User: The target is ribosome-binding factor A from the FCB group of bacteria, and the binder is a nanobody.

Target sequence: MPSYRPESVGKAIQVALSEILHTETRDPGLSEVTITAVTMSRDLRTARVYISVMSGSVAQTEALERLMGAISFLRRALAQRVQLRHVPELVFAWDDSITQGARIEQLLNNLNT

Starting binder: QVQLQESGGGLVQAGGSLRLSCAASGSTVRINNMGWYRQAPGKQREFVAISNRIQEAYAGSVKGRFTISRDNAKNTVYLQMNSLEPEDTAVYYCNVDTDEGEYWGQGTQVTVSA

This is the structural model for those sequences.
């Protein structure tokens, strides 16, 4: 029996989208993207996909543009990996936690001089 | 079943403007994404602009010159193309994602002369 709770669906989508980005895309800008979380609406029609990259601001902007430009491919590939009545609308949001972690490490490294 | 009707293409001089329209009809299903892609001869199809109910995004090459907008009551997406350059010459395709699937328009030619 497939899971239909929002939390379980969100986790399945996170895994599936991460696999799609690593295995089915040939765009190097998308290979730098990490999916850090997916939260589902209660009706399972919308997935808020939190993303991050390790690169600077240019790579962040380019990554979002490339994700949005590939959204039809991503939704189709997702449909092949997760059994859902409807493939959700994908809405992307930045997750700053990885970027903030790298900044903290950079500051700590500078103190060791 | 969704039918897409594109309009607004044509020939324009460099520096000019065009407005593309794409009306989706023939279904009551939820329309999620509406957008524009283009393909120049001998090149791969490339993303131009897309809008969902919450976000919009543009290819870097058109940012600042093109504006996407939607009239959700008419299920119509527009692309306002300003400051056109010969490099913008291509067939422009409307793309619509719905709960039932993805649909593509037949394409409309945009030609920008020097």
């Amino acid at each position: 029996m497939p899971s239909y709770r929002p939390e379980s669906v969100g986790k399945a989508i996170q895994v599936a989208l991460s696999e799609i980005l690593h295995t089915e895309t040939r765009d190097p800008g998308l290979s730098e993207v990490t999916i850090t979380a997916v939260t589902m609406s209660r009706d399972l029609r919308t997935a808020r996909v939190y993303i991050s990259v390790m690169s600077g601001s240019v790579a962040q902007t380019e990554a979002l543009e490339r994700l949005m430009g590939a959204i039809s491919f991503l939704r189709r590939a997702l449909a092949q990996r997760v059994q859902l009545r409807h493939v959700p609308e994908l809405v992307f949001a930045w997750d700053d936690s990885i970027t903030q972690g790298a900044r903290i490490e950079q500051l700590l490294n500078n103190l060791n001089t | 079943q969704v039918q897409l009707q594109e309009s607004g293409g044509g020939l324009v001089q460099a520096g000019g403007s065009l407005r593309l329209s794409c009306a989706a009809s023939g279904s009551t299903v939820r329309i999620n994404n509406m957008g524009w892609y283009r393909q120049a001869p001998g090149k791969q199809r490339e993303f131009v602009a897309i809008s969902n109910r919450i976000q919009e995004a543009y290819a870097g090459s058109v940012k600042g010159r093109f504006t996407i907008s939607r009239d959700n009551a008419k299920n119509t997406v527009y692309l306002q193309m300003n400051s056109l350059e010969p490099e913008d010459t291509a067939v422009y395709y409307c793309n619509v994602d719905t709960d039932e699937g993805e649909y593509w328009g037949q394409g409309t030619q945009v030609t920008v002369s020097a």

Where is the site?

Model: It spans a helical stretch, including target M68, S72, R75 and R76, a strand around target E89 and V91, and loops bearing target R45 and H86. The nanobody meets it with all three CDRs and some framework. Numbering is sequential along each chain. Structures and outcomes are computed, not measured: every verdict comes from assessing a predicted interface. Each step edits the parent sequence, the best binder so far.

User: Rate D99->S: helps, hurts, or neutral?

Model: It is predicted to hurt badly. D99 in CDR3 forms a salt bridge with target R45, which serine cannot replace. The variant has no reliable placement, suggesting that the charge matters.

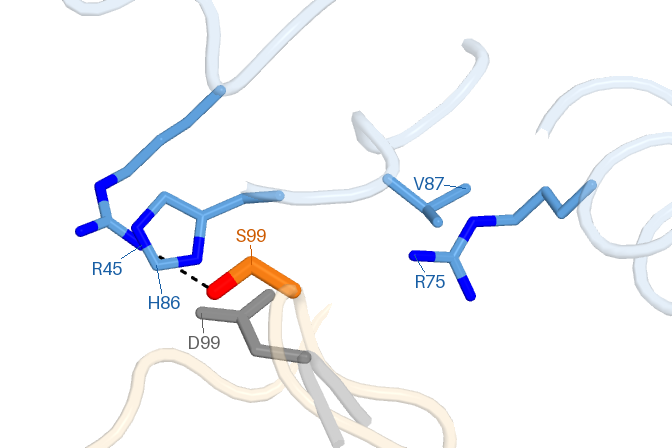
D99->S near target R45, R75 and H86, with the old side chain gray, the new orange and target residues blue. These views use one predicted model apiece and draw its polar contacts as dashes; the description keeps to bonds found in a majority of the models.

User: Is my colleague right that I50->D/Y58->E/D97->E binds more poorly than the parent sequence?

Model: Yes, predicted binding is far poorer. In CDR2, I50 rests against target M68 and Y58 grazes target E65; CDR3's D97 engages target S72 and R75. No dependable complex emerges. A charge beside methionine may be costly, but no edit is isolated.

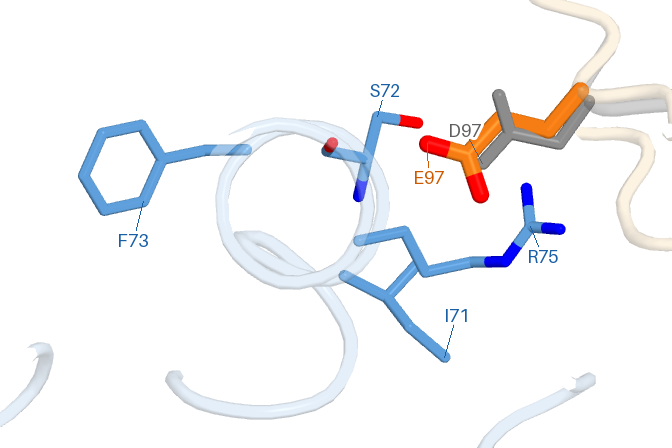
D97->E, overlaid on the parent's pose, near target S72 and R75.

User: Predict the consequence of R53->E/Q55->L/Y58->R for target engagement.

Model: Probably much weaker engagement. CDR2 loses Q55's hydrogen-bonding amide beside the target F92 backbone, and position 53 turns acidic beside target E89. Repulsion is plausible, though the variant's position is uncertain.

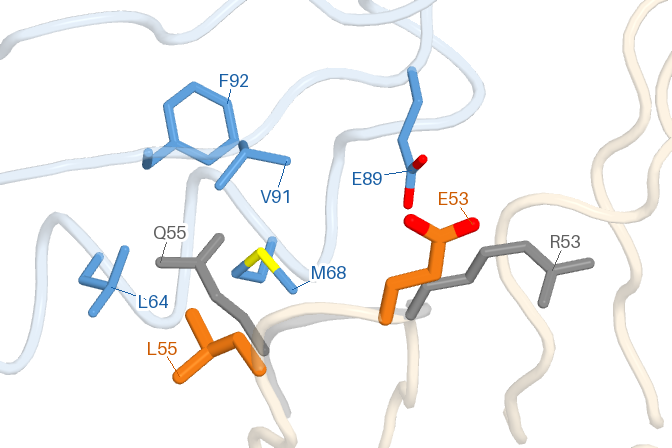
Q55->L and R53->E, overlaid on the parent's pose, near target E89, V91 and F92.

User: What is the expected effect of I50->F/N95->R/T98->D?

Model: It is expected to diminish binding greatly. No trustworthy arrangement is found. Phenylalanine might crowd target M68, while arginine replaces CDR3's N95, a hydrogen-bond partner of target S72, near an already positive surface.

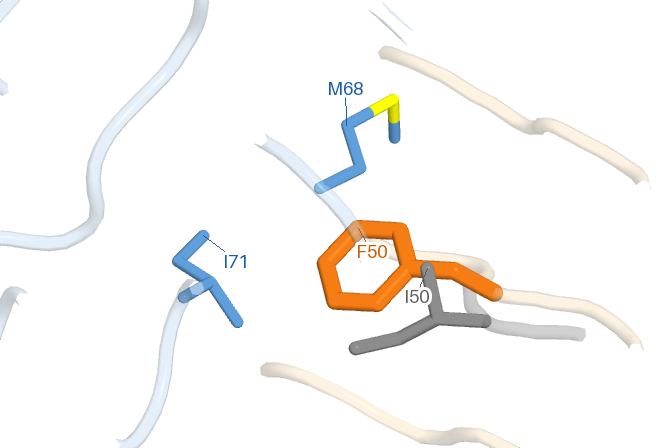
I50->F near target M68 and I71.

User: Is N32->D/A57->V/D99->E likely to harm binding?

Model: No, it is predicted to help, and becomes the parent sequence. In CDR1, D32 turns a faint contact with target R75 into a salt bridge, despite nearby target E89. In CDR2, valine reaches target L64 as well as M68. The longer E99 keeps the bridge to target R45 and hydrogen-bonds to target H86. Any of these could contribute.

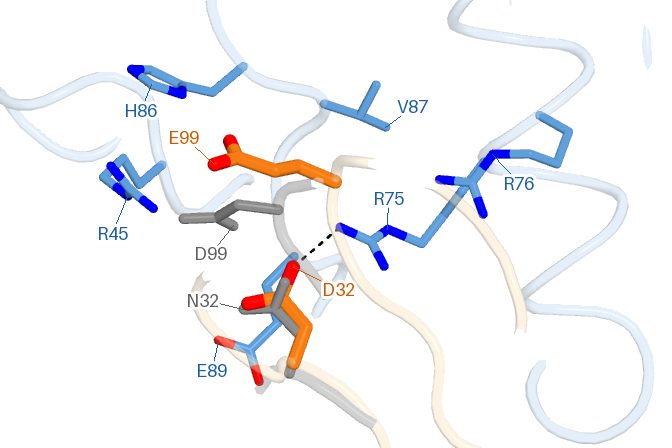
D99->E and N32->D near target R45, R75, H86 and E89.

User: Does R53->L/Q55->V/T98->D help, hurt, or do neither?

Model: It hurts predicted binding severely. The original residues hydrogen-bond with target E89, F92 and R76, respectively. The variant cannot be placed reliably, leaving the cause unresolved.

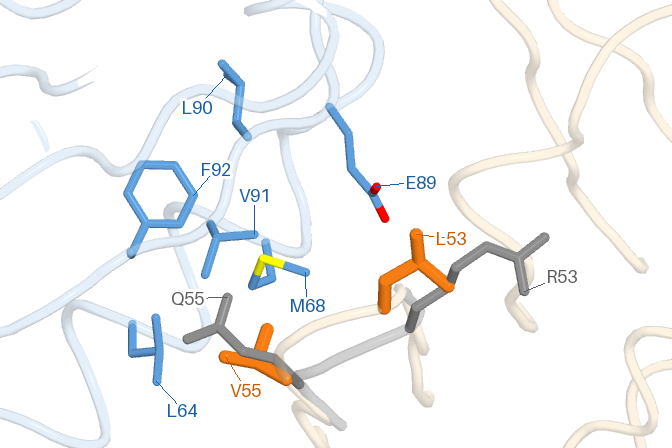
Q55->V and R53->L, overlaid on the parent's pose, near target E89, V91 and F92.

User: My colleague thinks Y58->S weakens binding. Is that true?

Model: No, predicted binding is stronger, and the edit is kept. Both side chains only brush target E65. Elsewhere, binder N33, N52 and K63 gain contacts with target I71, M68 and E65, respectively, so the smaller residue may let its neighbours settle.

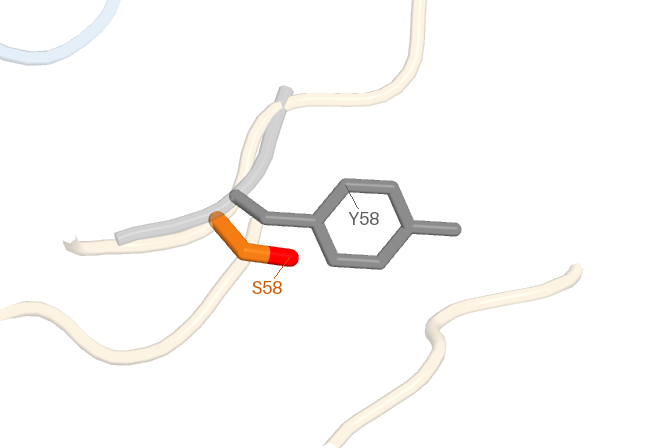
Y58->S, with no target residue close enough to draw.

User: What does V29->F/Q55->G/E100->Y do to engagement?

Model: Predicted engagement is far weaker. CDR1's position 29 makes no lasting contact either way. CDR3's Y100 gains a hydrogen bond to target H86, apparently too little to offset losses that include Q55's bond to target F92 and D97's bridge to target R76.

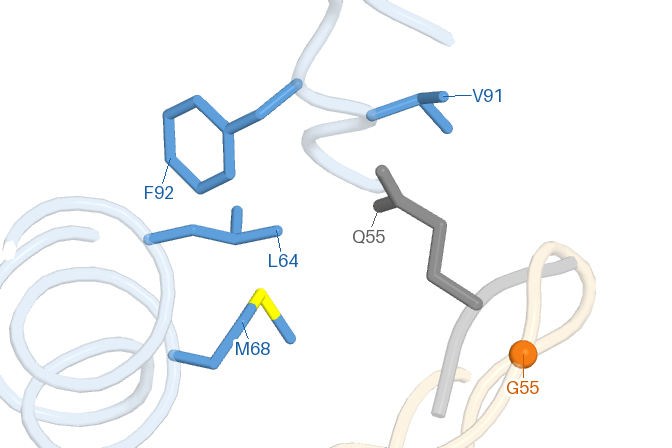
Q55->G near target V91 and F92.

User: Briefly, what should I expect from A59->R?

Model: Essentially no effect on binding is expected, so the parent sequence stays. Like alanine, arginine at this CDR2 position only skims target E65. A nearby opposite charge does not guarantee a salt bridge.

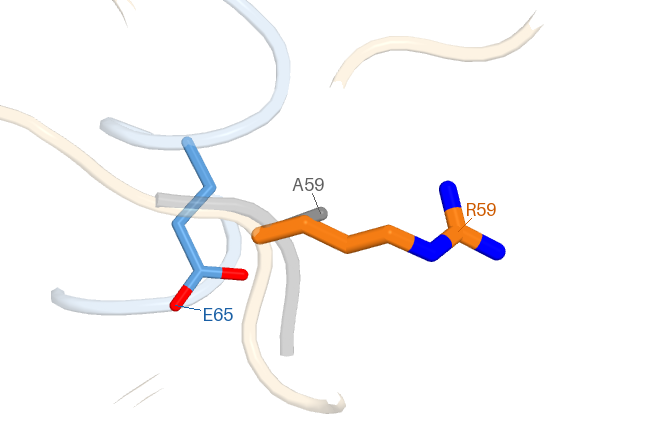
A59->R near target E65.

User: Is R30->Y/N33->Y/E99->L likely to be harmful?

Model: Yes, it is predicted to be harmful. In CDR1, Y33 extends beyond target I71 to M68, R75, E89 and the L90 backbone. However, R30's salt bridge to target E89 and E99's to target R45 disappear, which may outweigh the added packing.

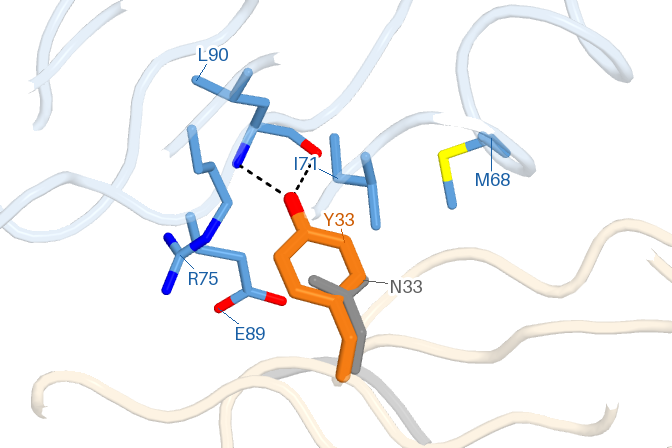
N33->Y near target M68, I71, R75, E89 and L90.

User: How would you rate Q55->G alone?

Model: It is predicted to hurt greatly. The hydrogen bond to the target F92 backbone goes, along with binder N33's contact with target I71 and N52's with target M68. Glycine may loosen the loop in this sequence.

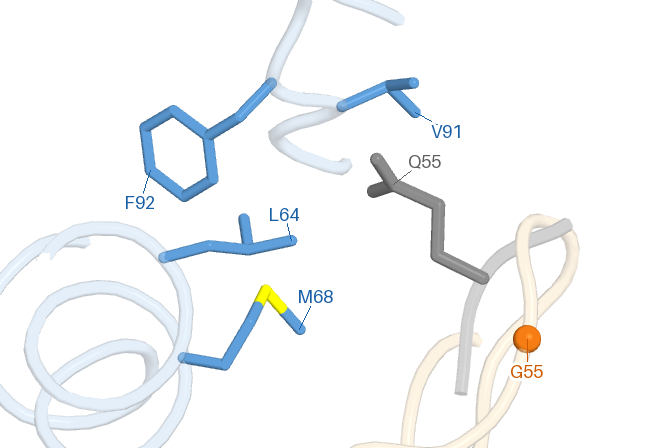
Q55->G near target L64, M68, V91 and F92.

User: Does D97->S bind more poorly, as my colleague suspects?

Model: Yes, far more poorly in the prediction. D97 bridges target R75 and R76 and hydrogen-bonds to target S72. Serine merely grazes S72 and the binder shifts, suggesting that the carboxylate anchors it.

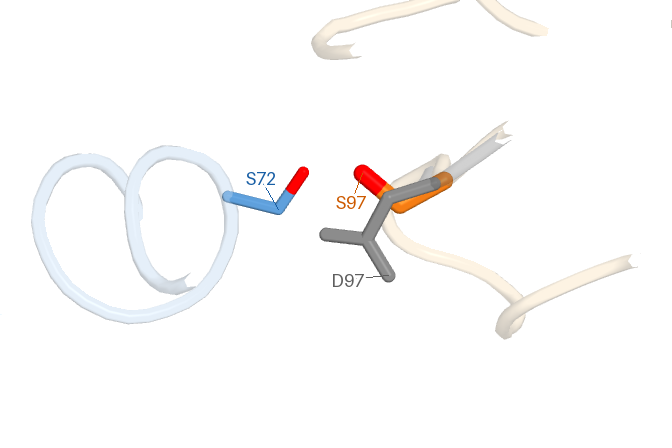
D97->S near target S72, with the old binder overlaid on the new pose.

User: Predict how N52->Y/S58->T/G101->F affects engagement.

Model: Engagement is probably much weaker. CDR2's N52 lies against target M68, while S58 and CDR3's G101 hardly reach target E65 and R76. The rings may not fit, but no credible complex is available to check.

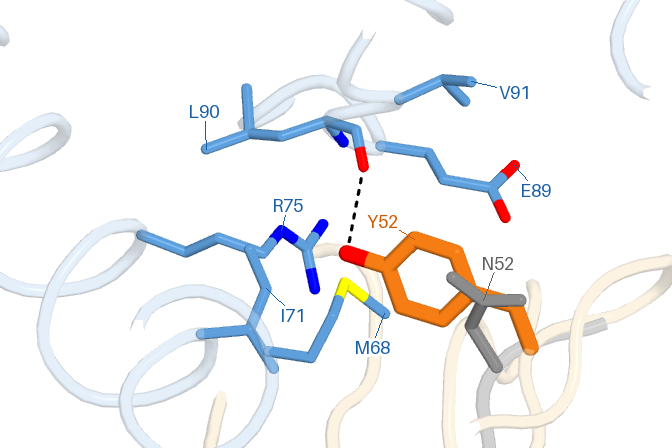
N52->Y near target M68, I71 and L90.

User: What effect is expected from V29->F/I54->G/Q55->G?

Model: It is expected to enhance binding, and all three edits carry forward. F29 and G55 make no lasting contact, and CDR2's G54 largely gives up isoleucine's packing against target V91. New hydrogen bonds join binder R30 to target T46, N52 to the target L90 backbone, and R53's backbone to target E89. Since Q55->G alone fares badly, paired glycines may let the loop refit against the strand, though I54->G is never tested alone.

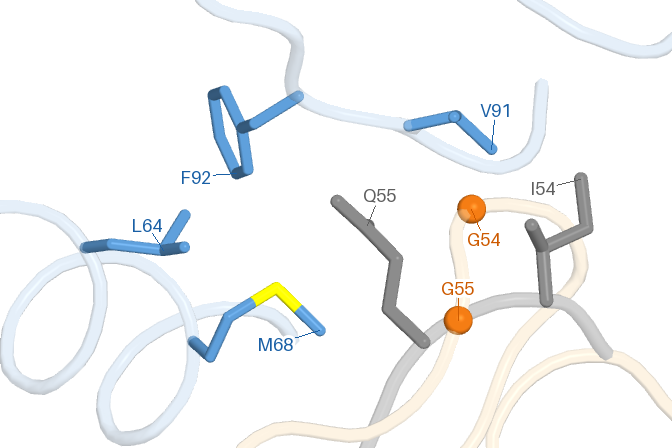
I54->G and Q55->G near target V91 and F92.

User: Is N33->L/S58->G/E102->Y likely to damage binding?

Model: Yes, the predicted damage is large. N33 contacts target I71, S58 is peripheral, and CDR3's E102 engages target S72 and R76. Tyrosine cannot keep that R76 salt bridge, one possible reason the variant finds no clear placement.

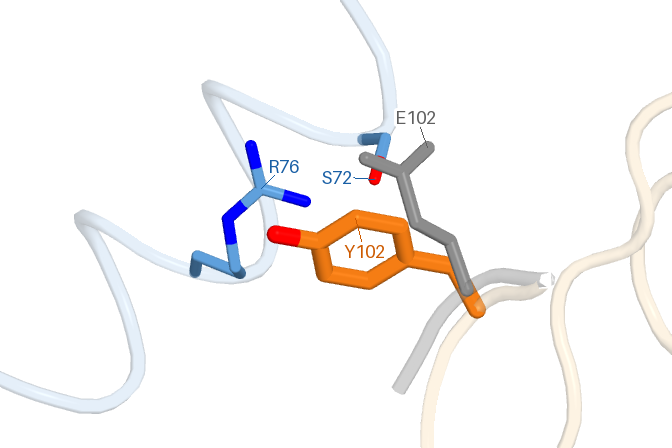
E102->Y, overlaid on the parent's pose, near target S72 and R76.

User: Rate D97->A: helpful, harmful, or neutral?

Model: It is predicted to be very harmful. Alanine removes the salt bridge to target R75, and the complex becomes uncertain. As with serine, lost charge is the likely cause.

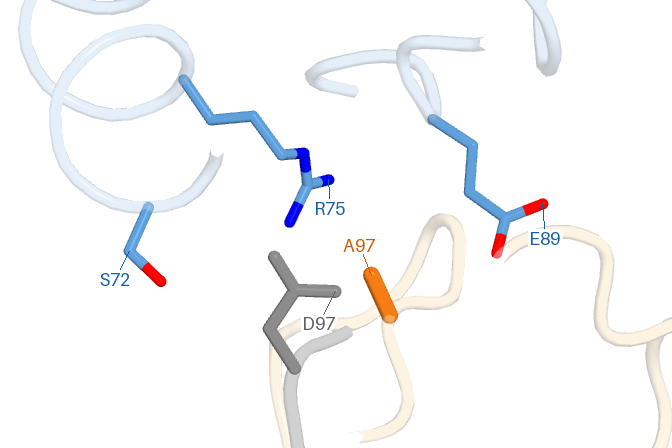
D97->A near target S72, R75 and E89.

User: Would my colleague be right to expect poorer binding from N52->Y/T98->Y/E102->D?

Model: Yes, modelled binding is far poorer. N52 hydrogen-bonds to the target L90 backbone, T98's backbone to target R75, and E102 bridges target R76. Tyrosines may crowd the site and aspartate may fall short, but the variant's geometry is too uncertain to tell.

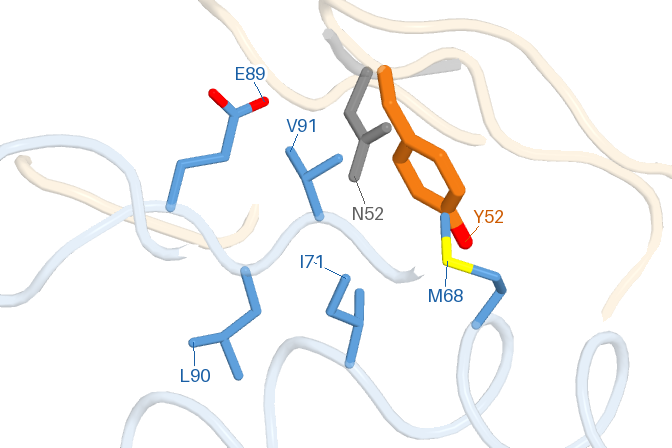
N52->Y, overlaid on the parent's pose, near target M68, E89 and L90.

User: Which design is best overall, and what does this target want?

Model: The best carries V29->F/N32->D/I54->G/Q55->G/A57->V/Y58->S/D99->E and is predicted to bind far better than the start.

Final sequence: QVQLQESGGGLVQAGGSLRLSCAASGSTFRIDNMGWYRQAPGKQREFVAISNRGGEVSAGSVKGRFTISRDNAKNTVYLQMNSLEPEDTAVYYCNVDTEEGEYWGQGTQVTVSA

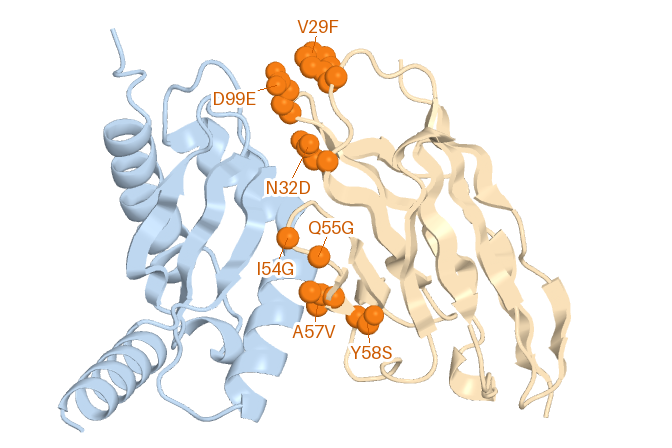
The final complex, with the target pale blue, the binder pale orange and side chains that differ from the start as orange spheres.

The predictions favor acidic binder residues facing the target's arginines: D97 and D32 at R75, E99 at R45, and E102 at R76. Single edits support this at positions 97 and 99. Binder R30 and R53 supply the opposite charge for target E89.

They also favor hydrophobic binder F47, I50 and V57 around target M68, a small serine at 58, and a CDR2 that hydrogen-bonds along the target strand, with N52 reaching L90 and glycines at both 54 and 55.

They argue against neutralizing binder 97 or 99, or placing glycine at 55 alone. Tyrosine at 52 and replacements at 50, 53 or 102 also look risky, though that evidence comes only from combined edits.